Fitting a minibinder to a DUF5680 domain-containing protein

The surface this binder covers on its target, a DUF5680 domain-containing protein, is a patch of strands rich in aromatic and sulfur-containing side chains, bordered by polar loops and a helix bearing lysines. The binder is a 68-residue miniprotein that meets it with two helices.

Target sequence: MDKKIIDFLIKAKQKTYAGKGAETASSRKKSHDLAYCENNFMYYDTYLGGEKFAGEEALWIADKPYWAMNYIGRVTGENFSGDFLREALLNVPFEKPFRGPEKYKNGSYEYTCSINGNFDWFQGKEIINFCGKSVYECYFHDGLIN

Starting binder: GLEDLSKAELEALMAEAQAQAQQAEAEIKRLEATGDDSPETKARIEELTKRQVALSNEIFRYWVARLQ

The two are predicted to dock like this:
Amino acid sequence: MDKKIIDFLIKAKQKTYAGKGAETASSRKKSHDLAYCENNFMYYDTYLGGEKFAGEEALWIADKPYWAMNYIGRVTGENFSGDFLREALLNVPFEKPFRGPEKYKNGSYEYTCSINGNFDWFQGKEIINFCGKSVYECYFHDGLIN
Amino acid sequence: GLEDLSKAELEALMAEAQAQAQQAEAEIKRLEATGDDSPETKARIEELTKRQVALSNEIFRYWVARLQ
């Protein structure tokens, strides 16, 4: 995988949802849309919902779709913290630049992310626990597009 | 509206927004290279990052309009 592509994807993720980046105009009724562009790289994240949500992140290189990740998730407990989720996602690793790190902990919150596959065809799940109880889960899958 | 602009006009708007975003990125990298962790420098980087995102939103809108 080209280092420049991974560097861009991580930067885009950190400057949009995870970094509380401003939204752009909705592409579908009531969607939440975020974009980041640099040179010939374009990144777009769009989702529906709030506590139960579904969406897609996509990457274009030179006007051609290159990579996408679909996700669906839900809040499952009272103590869910969107700030903690964003904090975990800001720590997205270079080696697996999809969601958050394999594990991230802050106080009583613990984020975990498990994956099957590799960058060109990948599936995973992230969970947040508060005091040992699950309060959030999200399933995702992704791959290279041609 | 954007639908009234020619392909050439949209490309010019994209190029200008891209140039401004590159300027913001260059300044962010310069500030980060100083190693200054002061609240003032962190606030400046945040301001520039917000500008990058705003410019990215403009670029994406022009890009979609150009394809129409």
């Amino acid at each position: 995988m080209d280092k420049k592509i991974i560097d861009f994807l991580i930067k885009a993720k950190q400057k949009t949802y995870a970094g509380k980046g401003a939204e752009t105009a909705s592409s579908r009724k009531k969607s939440h849309d975020l974009a980041y562009c640099e040179n010939n790289f374009m990144y777009y994240d769009t989702y529906l919902g709030g506590e139960k949500f579904a969406g897609e992140e996509a990457l274009w290189i030179a006007d051609k779709p290159y990579w996408a990740m679909n996700y669906i998730g839900r809040v499952t407990g009272e103590n869910f913290s969107g700030d903690f989720l964003r904090e975990a996602l800001l720590n997205v690793p270079f080696e697996k630049p999809f969601r958050g790190p394999e594990k991230y902990k802050n106080g009583s919150y613990e984020y975990t992310c498990s994956i099957n596959g590799n960058f060109d065809w990948f599936q995973g799940k992230e969970i947040i626990n508060f005091c040992g109880k699950s309060v959030y889960e999200c399933y995702f899958h992704d791959g290279l597009i041609n | 509206g954007l639908e009234d602009l020619s392909k050439a006009e949209l490309e010019a708007l994209m190029a200008e927004a891209q140039a401004q975003a590159q300027q913001a990125e260059a300044e962010i990298k310069r500030l980060e290279a100083t190693g200054d962790d002061s609240p003032e420098t962190k606030a400046r980087i945040e301001e520039l990052t917000k500008r990058q995102v705003a410019l990215s939103n403009e670029i994406f809108r022009y890009w979609v309009a150009r394809l129409q």

None of these binders has been made or assayed, and all structures and outcomes are computed. Each variant is compared with the parent, the best design up to that point.

1. What does V53I do in the binder's second helix, where Val53 rests against target Lys15? Prediction: the change is neutral, and the parent stays. Isoleucine keeps that contact and also reaches target Ala22, but the extra methylene apparently adds little.

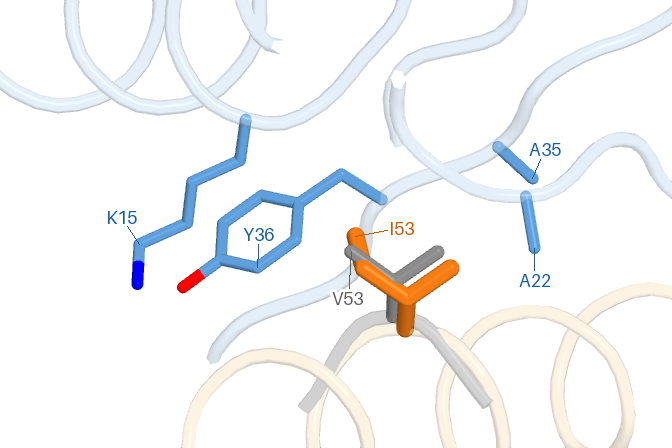
V53I near target Lys15, Ala22, Ala35 and Tyr36, with the old side chain gray, the new one orange and target residues blue. Here and below, any dashes link polar atoms that lie close in one sampled model; the description keeps to bonds found in a majority of the models.

2. Binder Asn57, a turn further along, touches Thr24 in a target loop. How does N57H fare? Prediction: it outperforms the parent in silico and is carried forward. Histidine lies against both Thr24 and Ala22, so its flat, polar ring probably covers this loop better than a small amide does.

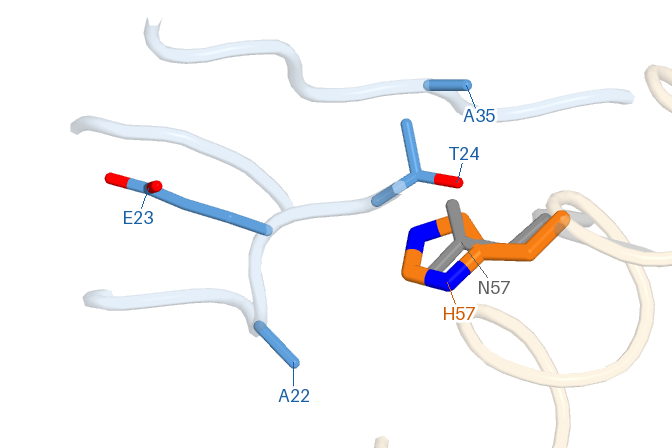
N57H beside target Ala22, Glu23, Thr24 and Ala35.

3. What happens with E25M, given that Glu25 in the binder's first helix forms salt bridges with target Lys11 and Lys15? Prediction: the change is strongly deleterious and is dropped. The binder no longer settles into a reliable position. Methionine has similar reach but no charge, which suggests that the lysines need an acidic partner.

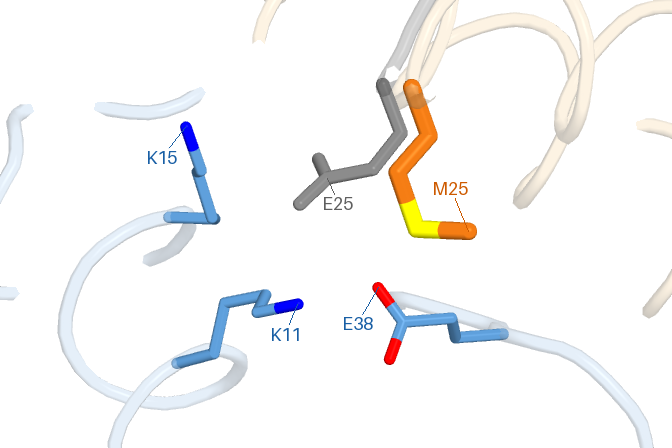
E25M with target Lys11, Lys15 and Glu38.

4. Binder Gln18, also in the first helix, hydrogen-bonds to the backbone of target Asn39. What comes of shortening it with Q18N? Prediction: binding improves, and this variant becomes the parent. Asparagine keeps the backbone bond and engages the Asn39 side chain too. Elsewhere, binder Ile59 picks up target Met42, while binder Phe60 loses target Met42 and Trp60. The shorter, less flexible amide may fit the loop more neatly.

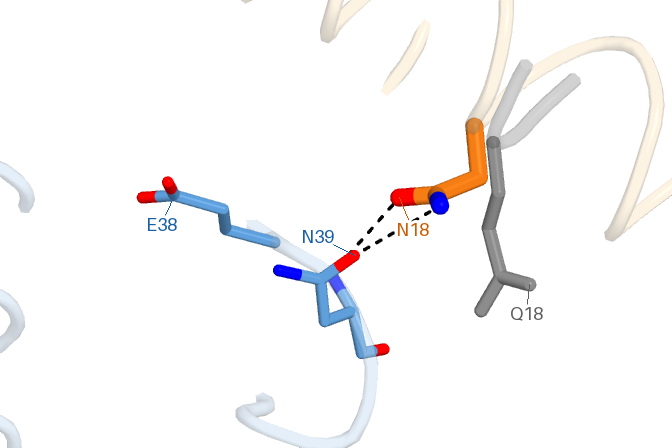
Q18N next to target Glu38 and Asn39.

5. How does R66H play out near the end of the second helix, where binder Arg66 forms a salt bridge with target Asp63? Prediction: it weakens binding and is not kept. Histidine makes no lasting contact with the target, probably because it is shorter and mostly uncharged. The bridge from binder Glu25 to target Lys15 also disappears.

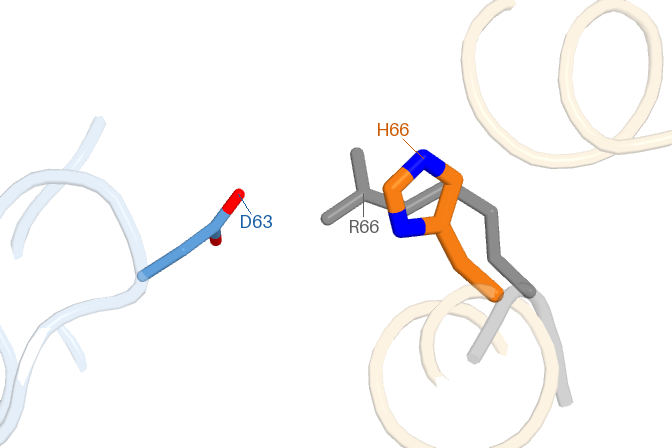
R66H with target Asp63.

6. Binder Thr49 leans on target Lys15, and binder Ile59 on target Cys37 and Met42. What if T49I and I59L are made together? Prediction: the pair is very harmful, so the parent stands. No dependable binding arrangement emerges. One change removes a hydroxyl beside a lysine and the other reshapes a hydrophobic contact, but either or both could be responsible.

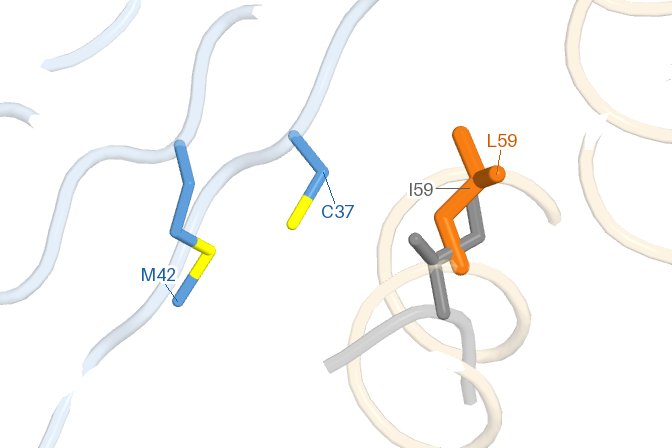
I59L, one of the paired changes, with target Cys37 and Met42.

7. What about N18H together with W63E? Binder Asn18 hydrogen-bonds to target Asn39, while binder Trp63 sits against target Met42, Trp60 and Asp63 and hydrogen-bonds to that aspartate. Prediction: the variant underperforms badly in silico and is discarded. Its placement on the target becomes uncertain. Trading a large aromatic ring for a negative charge beside Asp63 is a plausible cause, though the effect of His18 cannot be separated out.

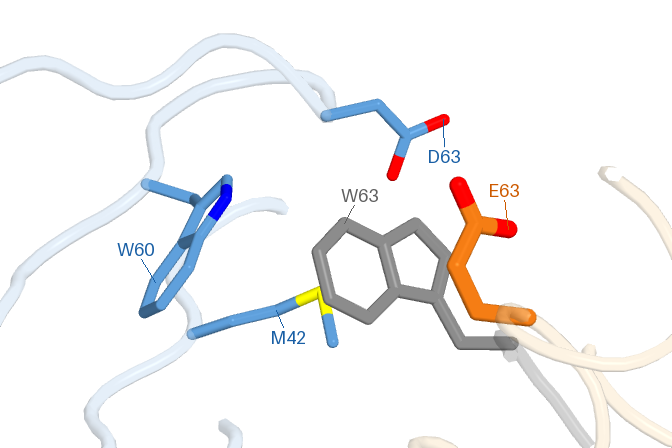
W63E, one of the paired changes, with target Met42, Trp60 and Asp63.

8. What does R66Y do in place of the arginine that pairs with target Asp63? Prediction: the change is deleterious, and Arg66 stays. Tyrosine finds no steady partner, and binder Ile59 slips off target Met42. Like histidine, it cannot reproduce the salt bridge, which points to a need for a long, positive side chain.

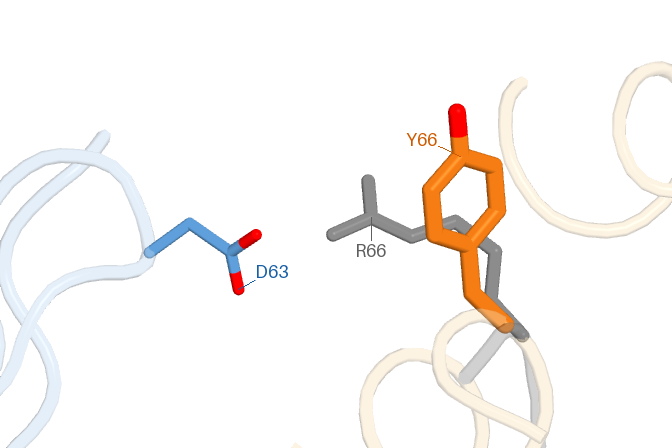
R66Y with target Asp63.

9. In the current parent, binder His57 covers target Ala22 and Thr24 and hydrogen-bonds to the Ala22 backbone. What follows from the reversal H57N? Prediction: it impairs binding, so histidine is retained. Asparagine touches only Thr24. This mirrors variant 2 and supports the idea that reaching Ala22 is part of histidine's advantage.

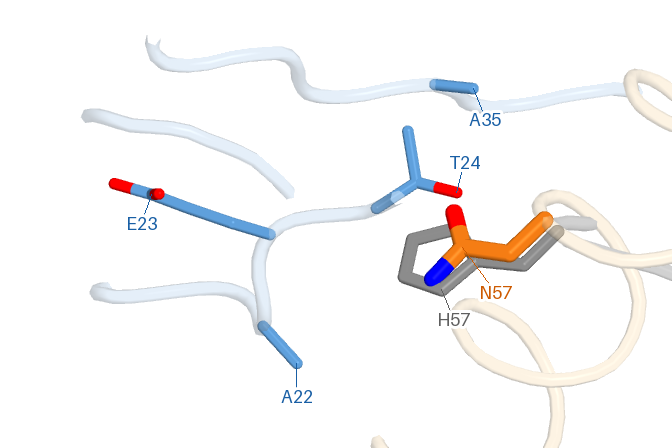
H57N beside target Ala22, Glu23, Thr24 and Ala35.

10. Binder Gln22 also hydrogen-bonds to target Asn39. How does Q22N compare? Prediction: the change is beneficial and gives a new parent. The bond to Asn39 persists, binder Glu25 now nestles against target Lys11, and binder Phe60 regains target Met42. However, binder Asn18 keeps only its backbone bond, and binder Ile59 and Phe60 lose target Met42 and Cys37, respectively. These mixed shifts offer no clear explanation.

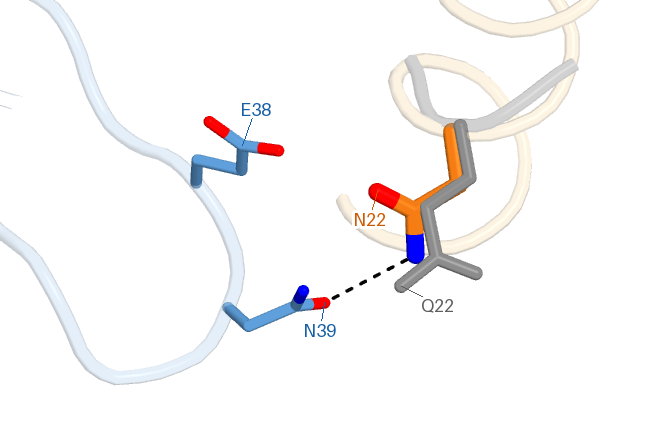
Q22N next to target Glu38 and Asn39.

11. What is the effect of T49D, which puts an acid where binder Thr49 touches target Lys15? Prediction: it is harmful, and threonine stays. Aspartate does form a salt bridge with Lys15, but binder Glu25 loses its own bridge to that lysine and its close packing on Lys11. The two acids may compete, so the new charge pair displaces an existing one.

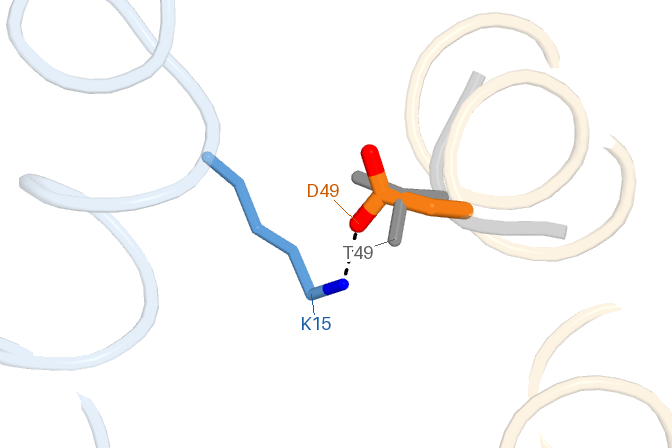
T49D with target Lys15.

12. Binder Gln52 hydrogen-bonds to target Lys15 and Tyr36. What does Q52M make of this site? Prediction: it sharply weakens binding and is set aside. Methionine rests on Tyr36 without those hydrogen bonds, and binder Glu25 again loses its Lys15 bridge and Lys11 packing. Added contacts from binder His57 to target Ala35 and binder Phe60 to target Cys37 do not compensate. The site probably needs the amide's polarity.

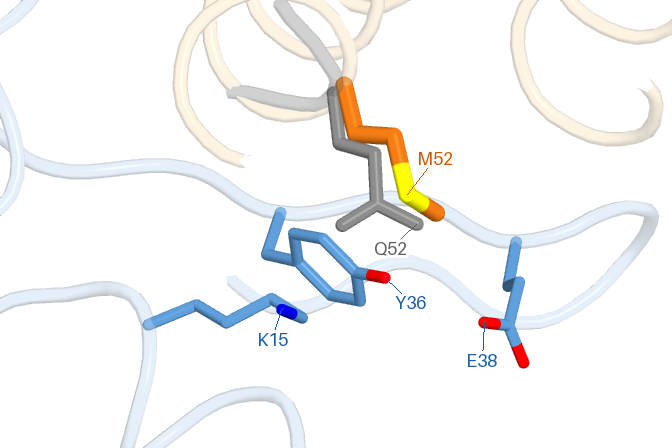
Q52M among target Lys15, Tyr36 and Glu38.

13. What happens when N22A removes the binder amide that bonds to target Asn39? Prediction: the change is harmless but no better, so Asn22 remains. Alanine has no stable target contact, and binder Glu25 loosens its hold on the lysines, while binder Val53, Ile59 and Phe60 gain packing. These shifts may offset one another. The hydrogen bond looks dispensable, so the gain from Q22N may have come from shedding length.

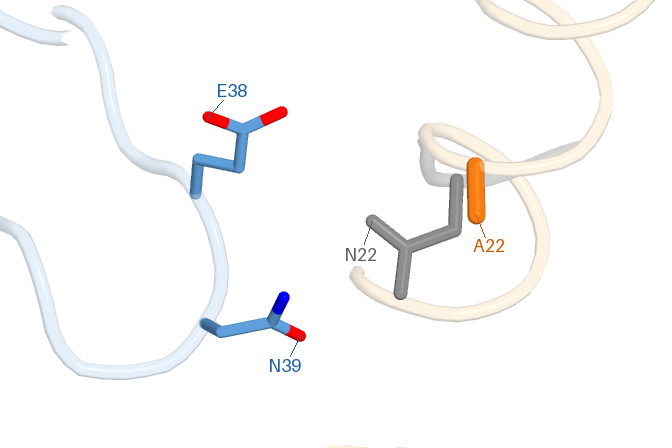
N22A next to target Glu38 and Asn39.

14. Binder Asn18 still bonds to the backbone of target Asn39. How does N18S do? Prediction: it underperforms in silico and is not adopted. Serine only grazes Asn39 and is probably too short to make the bond. With glutamine also behind asparagine, this position seems sensitive to length in both directions.

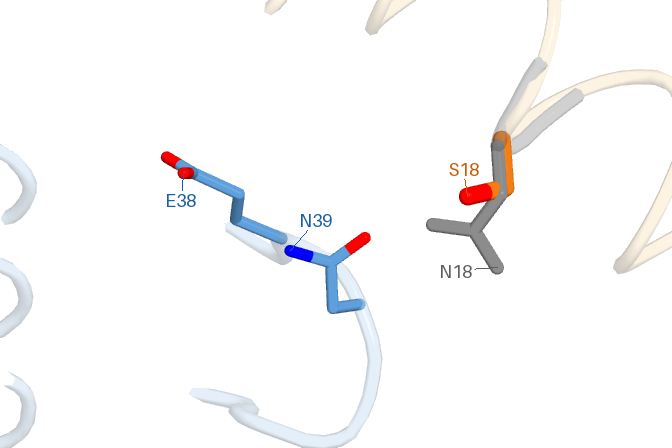
N18S next to target Glu38 and Asn39.

15. Binder Phe60 lies on the target's strands, against Ala35, Met42 and Tyr44. What does F60Y bring? Prediction: the effect is neutral, leaving the parent in place. Tyrosine exchanges Met42 for Cys37, and binder Ile59 takes over the Met42 contact. The hydroxyl finds no hydrogen bond to the target, so the ring likely does much the same job as before.

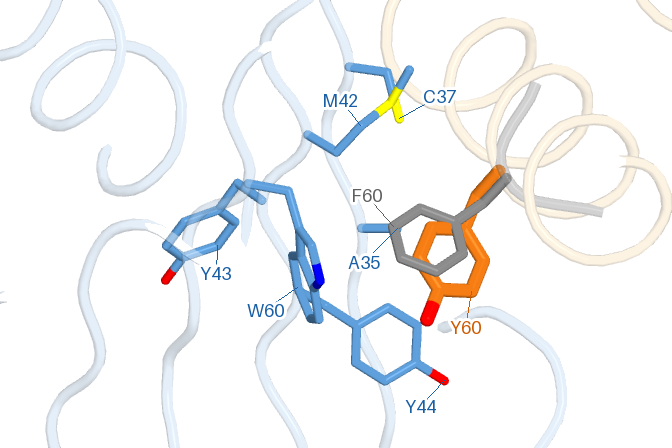
F60Y with target Ala35, Cys37, Met42, Tyr43, Tyr44 and Trp60.

16. What do A21G and F60W do together? Binder Ala21 has no regular target contact, and binder Phe60 sits on target Ala35, Met42 and Tyr44. Prediction: the pair strengthens binding and is kept. Gly21 likewise stays clear of the target, while the new tryptophan meets target Cys37, Tyr44 and Trp60. Binder Gln52 gains packing on target Tyr36, and binder Ile59 on target Met42. The larger ring may fill the patch better, but neither change is tried alone, so neither can take the credit.

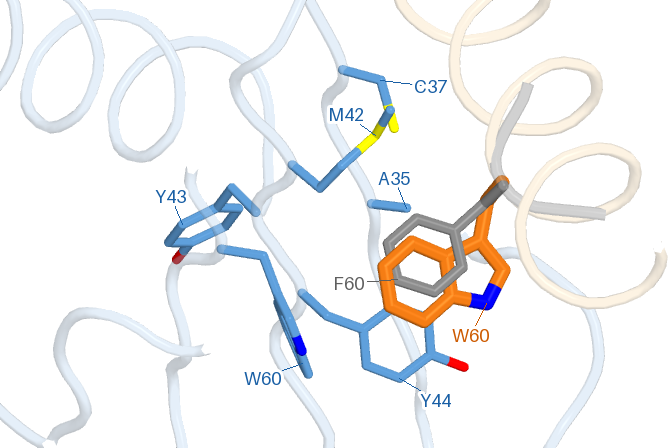
F60W, one of the paired changes, with target Ala35, Cys37, Met42, Tyr43, Tyr44 and Trp60.

Variant 16 is the best design overall, carrying Q18N, A21G, Q22N, N57H and F60W. It far outperforms the starting binder in silico, and its interface is predicted with confidence.

Final binder: GLEDLSKAELEALMAEANAQGNQAEAEIKRLEATGDDSPETKARIEELTKRQVALSHEIWRYWVARLQ

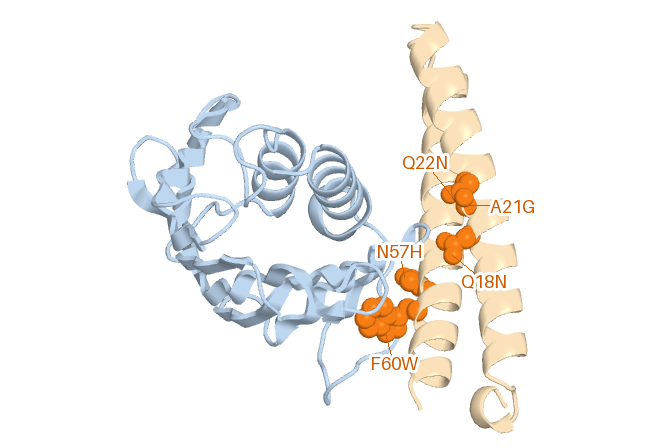
The final complex, with the target pale blue, the binder pale orange and side chains that differ from the start shown as orange spheres.

So what does this target want? On its strands, the predictions favor hydrophobic and aromatic cover: binder Ile59 over target Cys37 and Met42, an aromatic ring at binder position 60 against target Tyr44, and binder Trp63 against target Met42 and Trp60. Support for Ile59 and Trp63 comes only from contacts and paired changes. Binder Ser56, never varied, bonds to the target's Cys37 backbone.

Around that patch, the predictions favor well-matched polar partners. On the binder, these are Glu25 for target Lys11 and Lys15, Gln52 for target Lys15 and Tyr36, His57 for the loop at target Ala22 and Thr24, Asn18 for the target's Asn39 backbone, and Arg66 for target Asp63. Binder position 22 does well with a short side chain, and position 53 accepts valine or isoleucine.

The predictions argue most strongly against replacing binder Glu25 or Gln52 with a nonpolar side chain such as methionine. They also disfavor an extra acid at binder position 49, an aromatic ring in place of Arg66, and a side chain at position 18 too short to reach the loop.